# A nanobody against an Asticcacaulis Cro/CI regulator

The target is a Cro/CI family transcriptional regulator from Asticcacaulis, possibly a single domain of the full protein.

Target sequence: MAYDETTPNPVDLHVGLRVRARRKSLGLSQDALAKSIGLTFQQVQKYERGANRISASMLWAIGKALDVPVVYFFSGYAEGDAQVFGEPSAEQSIGSFLTSAEGQELAASFPRIRGPRQRRKILELVKAMAEDAE

Starting nanobody: QVQLVESGGGLVQAGASLRLSCAASGSIFTDPNSVMGWYRQAPGKQRELVAAISSKNDETNYADSVKGRFTISRDRAKNMVYLQMNSLKPEDTAVYYCNFELVRGGILFQSWGQGTQVTVSS

The predicted pose of the binder on its target:
Amino acid sequence: MAYDETTPNPVDLHVGLRVRARRKSLGLSQDALAKSIGLTFQQVQKYERGANRISASMLWAIGKALDVPVVYFFSGYAEGDAQVFGEPSAEQSIGSFLTSAEGQELAASFPRIRGPRQRRKILELVKAMAEDAE
Amino acid sequence: QVQLVESGGGLVQAGASLRLSCAASGSIFTDPNSVMGWYRQAPGKQRELVAAISSKNDETNYADSVKGRFTISRDRAKNMVYLQMNSLKPEDTAVYYCNFELVRGGILFQSWGQGTQVTVSS
């Protein structure tokens, strides 16, 4: 059962900082967050500094209280090795599109096209136009 | 699409200051749910959050290791985010990445810059 408990786990430090970042972005005090999840502000403070591990159930409750998915708390941590300059990953490219005005308009509109055949035709057009750019 | 370009990195001596800049494209920075931030990754280490600034009220958050030395700010008119780094230490040596994030409908969206190198010699 021996493991090094004197050094905070880097994941716990990252998750704690993400909790603090989201809480502050919503304008919530540590006490307000603590009350919403049944804790004291001191317990929230320890979570935010990575001093206490956050159980999976507690992290889920925190995510609900802060209106974020659980993945939010891990985002940015260990996303792989150093990036190759000038070559964004496929995930980065999709993310950039989905946060753009065009991406959001498409995401809102495309599912409202009720016919699967119509949606397929639109996809075929998009692929054809993308192929021309190659 | 949100595109991010960092600048201002370089080689400096311990105790010096640097100011990093991140130029953003796109109008999405006016969304009150968006957050801009700086991350860094040192050789052989995981990427870590350094500083963040929310579009709502310009609330800031800092890693404890940089609090008091680094200041994040933004210029809404120029779509710029800055990281003022004072009293630099060799431990601050890393590639610094600008980050945009937005949570909407329970989904996390992110965009990253390509990074700028900061090297602090002793």

All structures and outcomes here come from computer prediction, not measurement, and real binding may differ. Numbering is sequential along each chain rather than by an antibody scheme.

The site had two main parts. A target helix bearing L17, R18, R20, A21, K24 and S25 offered positive charge to the nanobody's framework and CDR2. A more hydrophobic patch at target V68, P69 and Y72 lay against CDR3, whose E101 bridged the two parts. Mutated residues below always belong to the binder, and their contact partners to the target.

## 1. E101L, G106K and L108Q

In CDR3, E101 formed a salt bridge with target R18 and a hydrogen bond with Y72, G106 grazed P69, and L108 packed against Y72. The predicted effect of the mutations on binding was strongly unfavorable. No reliable pose emerged. Removing an ion pair while making a hydrophobic contact polar probably cost too much.

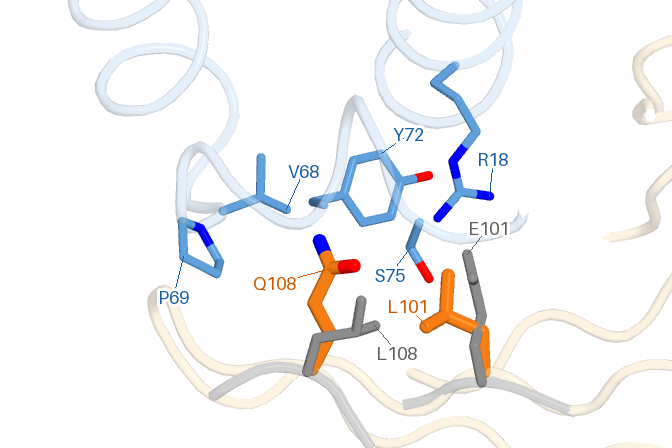
L108Q and E101L overlaid on the earlier pose near target R18 and Y72, with old side chains gray, new ones orange and target residues blue. These views use one predicted model apiece and draw its polar contacts as dashes; some don't hold up in repeat predictions, and the text doesn't count them.

## 2. V35T, R104Y and G106Y

V35 in CDR1 brushed target S25, while in CDR3 R104 had no stable partner and G106 skimmed P69. Under these mutations, predicted affinity moved downward. Y104 packed against L98, but Y106 still only skimmed P69, T35 made no lasting contact, and binder E101 lost its hydrogen bond to Y72. The added aromatic bulk apparently bought little.

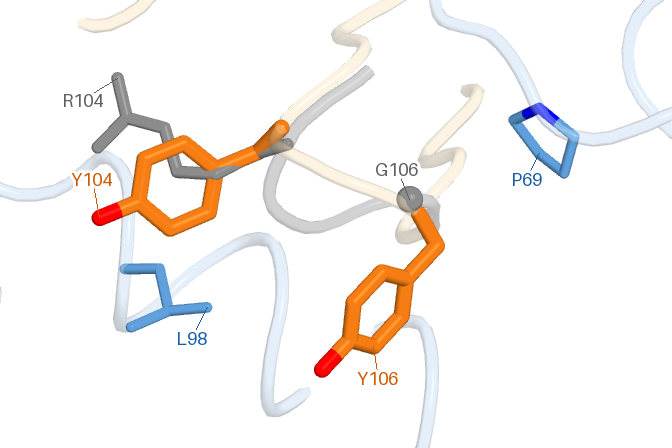
G106Y and R104Y near target P69 and L98, with the old binder overlaid on the new pose.

## 3. S54Q, E59Y and V103F

In CDR2, S54 rested on target S25 and E59 on K24; V103 in CDR3 lay against V68 and Y72. Modelled binding was severely impaired. The complex had no dependable arrangement. All three side chains grew, so crowding at existing contacts is a plausible cause.

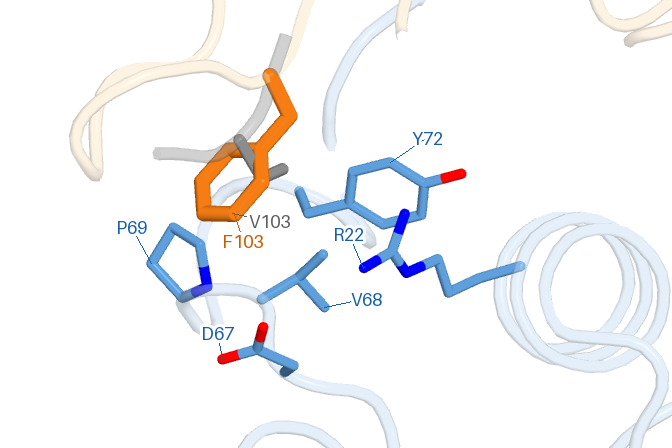
V103F beside target V68, P69 and Y72.

## 4. G106N and S111G

Both CDR3 residues were peripheral, G106 just reaching target P69 and S111 just reaching S96. The expected effect on binding was essentially nil, and the starting design was kept. N106 brushed V68 and P69, and G111 had no stable contact. Neither position seemed to bear much load.

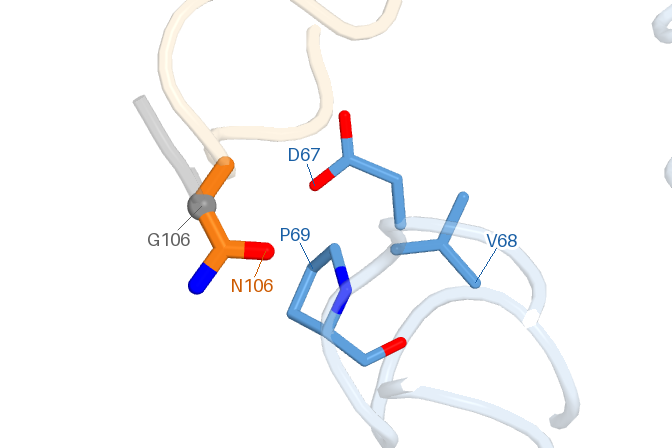
G106N near target D67, V68 and P69.

## 5. E101D, G106P and Q110E

E101 bridged target R18 and Y72, G106 grazed P69, and Q110 hydrogen-bonded to S75. The computed affinity of this mutant fell. D101 kept the salt bridge but lost the bond to Y72, while P106 and E110 kept their predecessors' contacts. Aspartate may be too short to serve both partners, although proline could also have strained the loop.

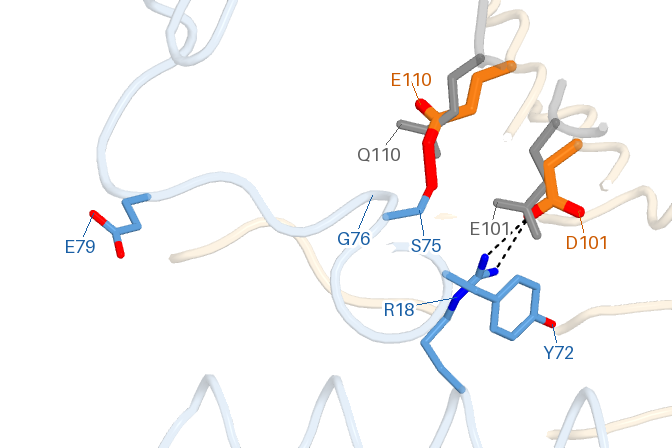
Q110E and E101D with target R18, Y72 and S75.

## 6. V103W and Q110Y

V103 packed against target V68 and Y72, and Q110 bonded to S75. Binding was predicted to be impaired. W103 hydrogen-bonded to the D67 backbone and lay on V68 and P69, but no longer on Y72; Y110 merely brushed Q92. The large rings may have fitted poorly where smaller side chains had sat.

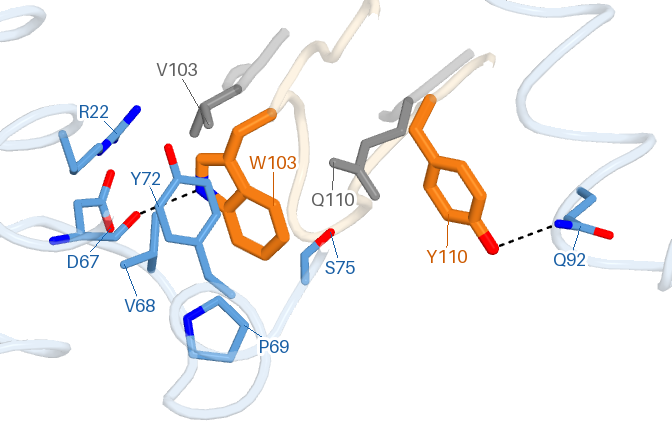
V103W and Q110Y among target D67, V68, P69, Y72 and Q92.

## 7. I28R and S54R

I28 in CDR1 lay against target T99, and S54 in CDR2 against S25. The modelled effect on binding was highly unfavorable. No trustworthy pose was found. Arginine at 54 would bring bulk and positive charge close to target K24, a possible explanation that cannot be separated from I28R.

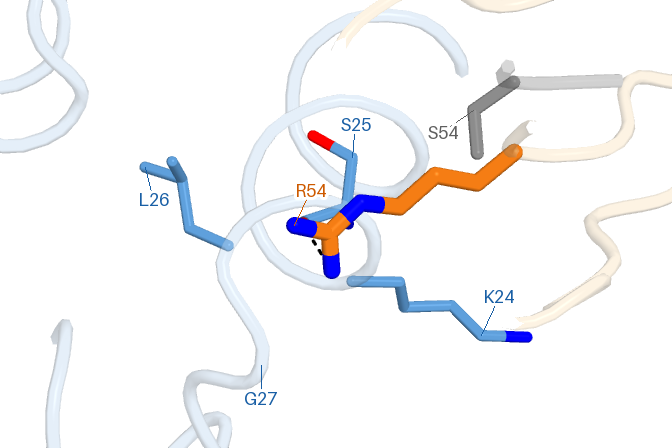
S54R beside target K24, S25, L26 and G27.

## 8. I28D, N61K and S111D

I28 touched target T99, and S111 grazed S96. N61 in CDR2 hydrogen-bonded to R20 and the L17 backbone while packing against R20, A21 and K24. Predicted affinity dropped sharply. The binder found no convincing placement. A long, positive lysine probably suited the space between target R20 and K24 poorly, though the aspartates may have contributed.

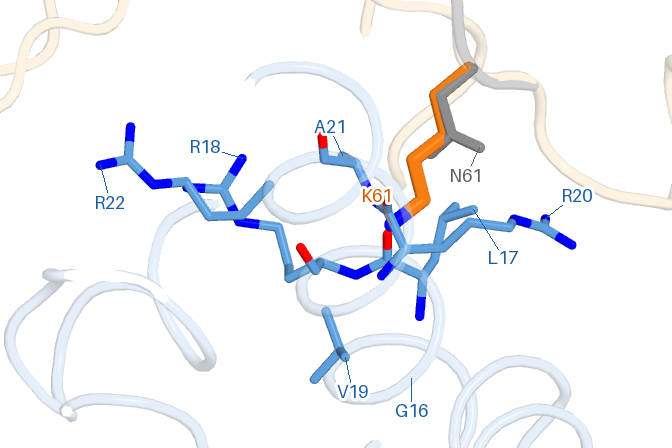
N61K overlaid on the earlier pose beside target L17, R20 and A21.

## 9. T60A, F100L and L108R

The backbone of T60 in CDR2 bonded to target K24; in CDR3, F100 had no stable partner and L108 lay on Y72. Computed binding was greatly impaired. The pose was left uncertain. Arginine at 108 may have been repelled by nearby target R18, or the other mutations may have disturbed the binder's own structure.

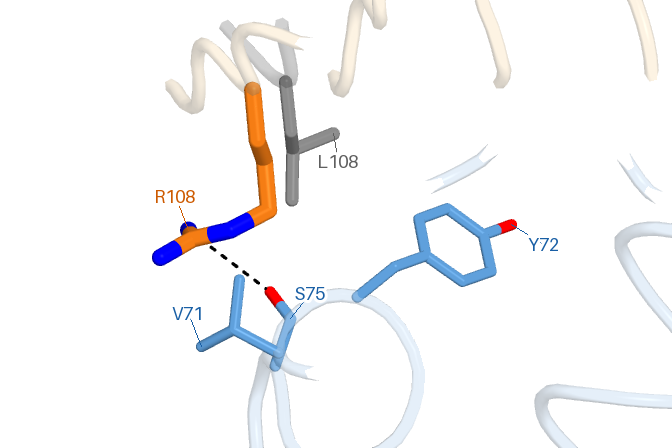
L108R near target V71, Y72 and S75.

## 10. I28F, E59Q and L108I

I28 packed against target T99, E59 against K24, and L108 against Y72. The predicted effect on binding was favorable, and this mutant became the best design so far, carrying all three mutations forward. I108 covered P69 and V71 as well as Y72, Q59 stayed on K24, and F28 had no stable contact. Hydrogen bonds from binder Q41 to the G80 backbone and from Q110 to S75 disappeared. Isoleucine's branching probably fitted the hydrophobic patch better, though it was not tested alone.

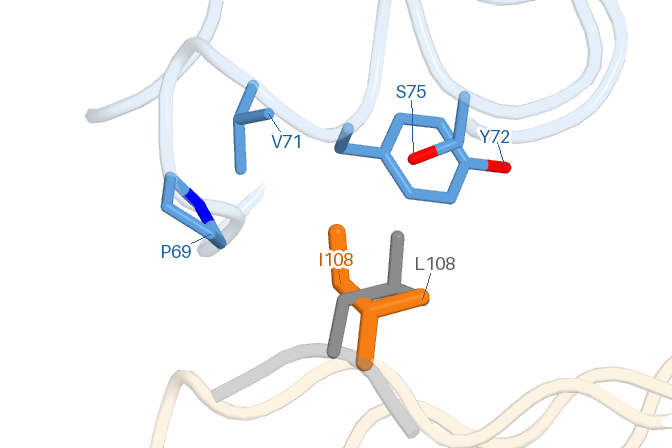
L108I with target P69, V71, Y72 and S75.

## 11. V103D, I108L and Q110K

V103 and I108 together covered target V68, P69, V71 and Y72, while Q110 lightly touched R18, S75 and G76. Expected affinity moved steeply downward. No credible pose remained. An aspartate on the hydrophobic patch and a lysine near R18 were both likely liabilities.

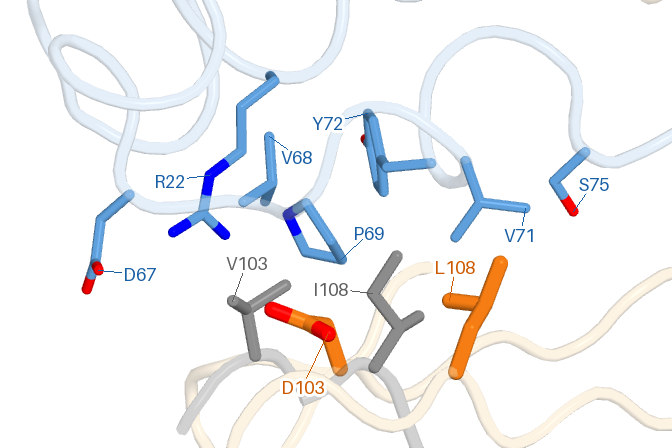
I108L and V103D at target V68, P69, V71 and Y72.

## 12. S54T and K56E

In CDR2, S54 packed against target S25 and K56 brushed it. Binding was predicted to be badly impaired. T54 stayed on S25 and E56 made no lasting contact, but binder N57 lost its hydrogen bonds to the K24 and S25 backbone. The damage may therefore have been indirect, through a change in loop shape.

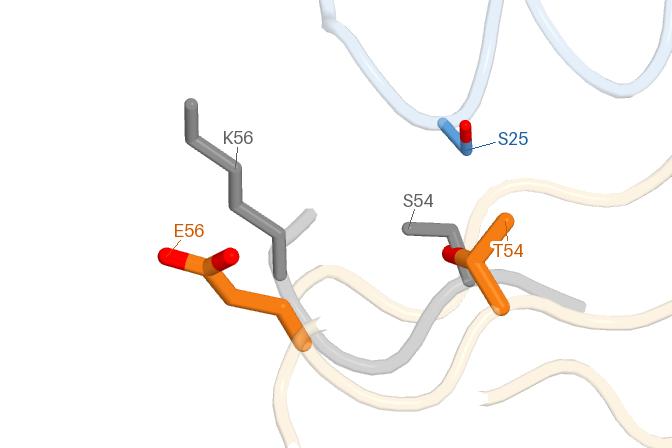
S54T and K56E near target S25.

## 13. Q59V and I108E

Q59 lay along target K24, and I108 against P69, V71 and Y72. The computed effect on binding was strongly unfavorable. V59 stayed on K24, and E108 kept Y72 while gaining a salt bridge with R18 and a hydrogen bond with S75. However, packing on P69 and V71 vanished, as did both backbone bonds made by binder N57. The new polar contacts apparently could not repay those losses.

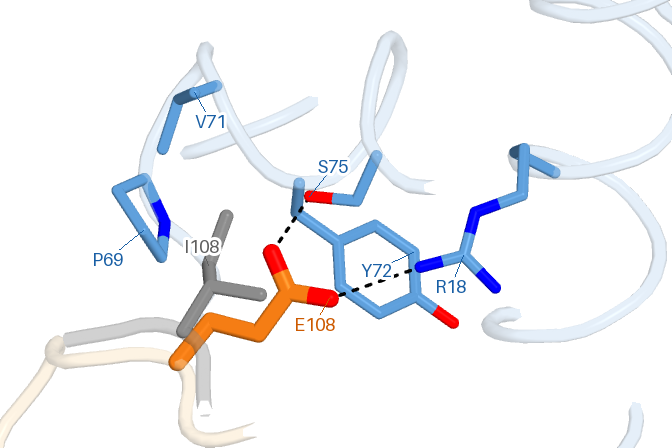
I108E among target R18, P69, V71, Y72 and S75.

## 14. N57T and I108L

N57 in CDR2 hydrogen-bonded to the backbone of target K24 and S25, and I108 spanned P69, V71 and Y72. Modelled affinity declined. T57 bonded only to K24 and packed on S25, while L108 reached only Y72. Binder F28 gained packing on target Q104, and Q110 regained its bond to S75. Either thinned contact, at 57 or 108, could explain the decline.

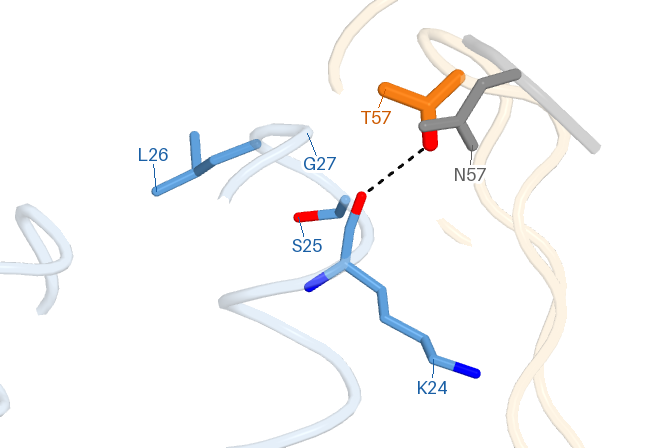
N57T beside target K24 and S25.

## 15. G106A and F109Y

In CDR3, G106 skimmed target P69 and F109 packed against T99. Predicted binding was roughly preserved, and neither mutation was kept. A106 still skimmed P69, Y109 just reached Q92, and binder E101 lost its hydrogen bond to Y72. That bond and the T99 contact thus appeared dispensable here.

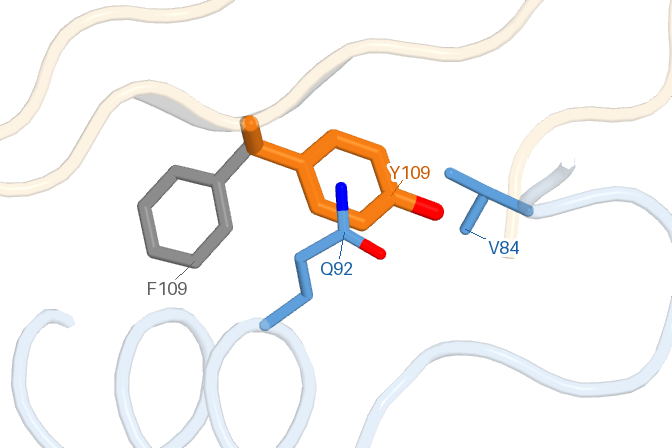
F109Y near target V84 and Q92, with the old binder overlaid on the new pose.

## 16. S54G, E101R and G106D

S54 rested on target S25, E101 paired with R18 and engaged Y72, and G106 grazed P69. The expected effect on binding was very unfavorable. The mutant had no well-defined pose. Charge reversal at 101 would set arginine against arginine, the likeliest cause among the three mutations.

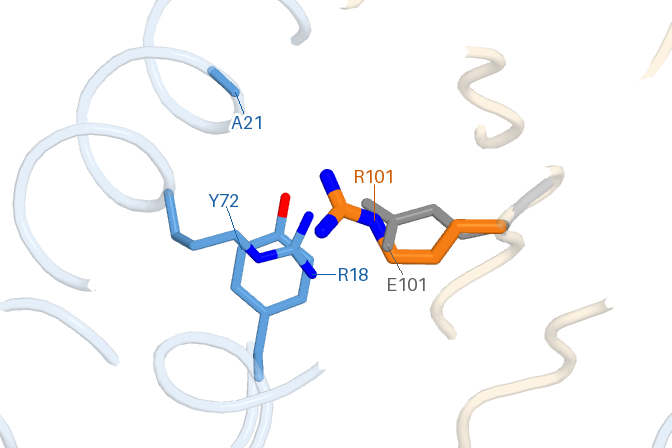
E101R overlaid on the earlier pose near target R18, A21 and Y72.

## 17. N61S and Q110G

N61 hydrogen-bonded to target R20 and the L17 backbone and packed on R20 and A21; Q110 only brushed R18, S75 and G76. Predicted affinity moved upward, and both mutations entered the best design so far.

The pose shifted. S61 kept the packing without the hydrogen bonds, and G110 formed a backbone-to-backbone hydrogen bond with target V84. Binder Q1 gained contacts with F85 and E87, and N99 bonded to Q83, while Q46 left P10 and R47 left A78. Smaller side chains may have let this target loop settle against CDR3, although neither mutation can be credited alone.

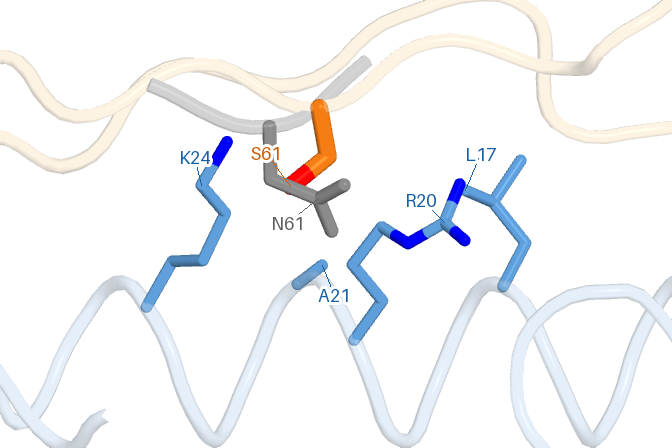
N61S with target L17, R20, A21 and K24.

## 18. Q59A and L102K

Q59 packed against target K24, and L102 in CDR3 against P88. Modelled binding was essentially preserved, and the mutations were not kept. A59 still touched K24, suggesting that a long side chain was unnecessary there. K102 had no stable partner, binder Q1 and F109 lost contacts with E87, and E101 lost its packing on Y72. The contacts do not explain why these losses cost so little.

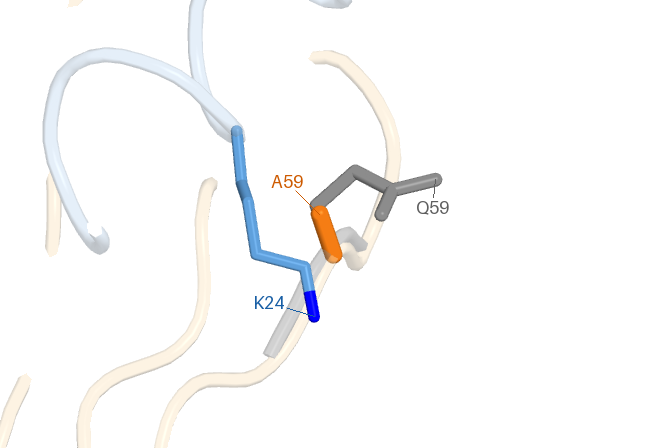
Q59A beside target K24.

## What the target wants from a binder

The best design overall was mutant 17, combining I28F, E59Q, N61S, L108I and Q110G. Its predicted binding was far better than that of the start, with moderate confidence in the interface.

Final sequence: QVQLVESGGGLVQAGASLRLSCAASGSFFTDPNSVMGWYRQAPGKQRELVAAISSKNDQTSYADSVKGRFTISRDRAKNMVYLQMNSLKPEDTAVYYCNFELVRGGIIFGSWGQGTQVTVSS

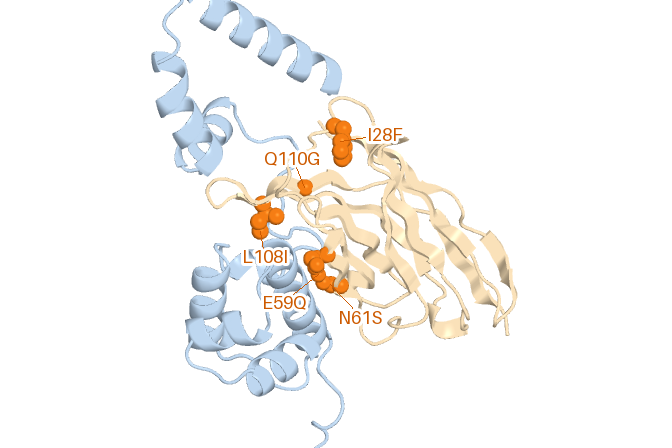
The final complex, with the target pale blue, the binder pale orange and side chains that differ from the start as orange spheres.

Along the basic helix, the predictions favor acidic and polar partners: binder E101 and Y39 for target R18, and binder D64 for target R20 and R49. They favor serine at binder 54 and 61, and asparagine at 57 to bond with the backbone of target K24 and S25. On the patch formed by target V68, P69, V71 and Y72, they favor compact, branched hydrophobic residues, V103 and I108.

They also favor room for the target loop from Q83 to P88. In the final model, binder I108 and G110 paired with the V84 backbone, F109 lay along the loop, and R104 reached beyond it to bond with S93 and S96.

Since mutations always came in groups, these preferences are inferences. The predictions argue against positive charge at binder 54, 61 or 101, bulky rings at 103, polar or charged residues at 103 or 108, and changes that pull N57 from the target backbone.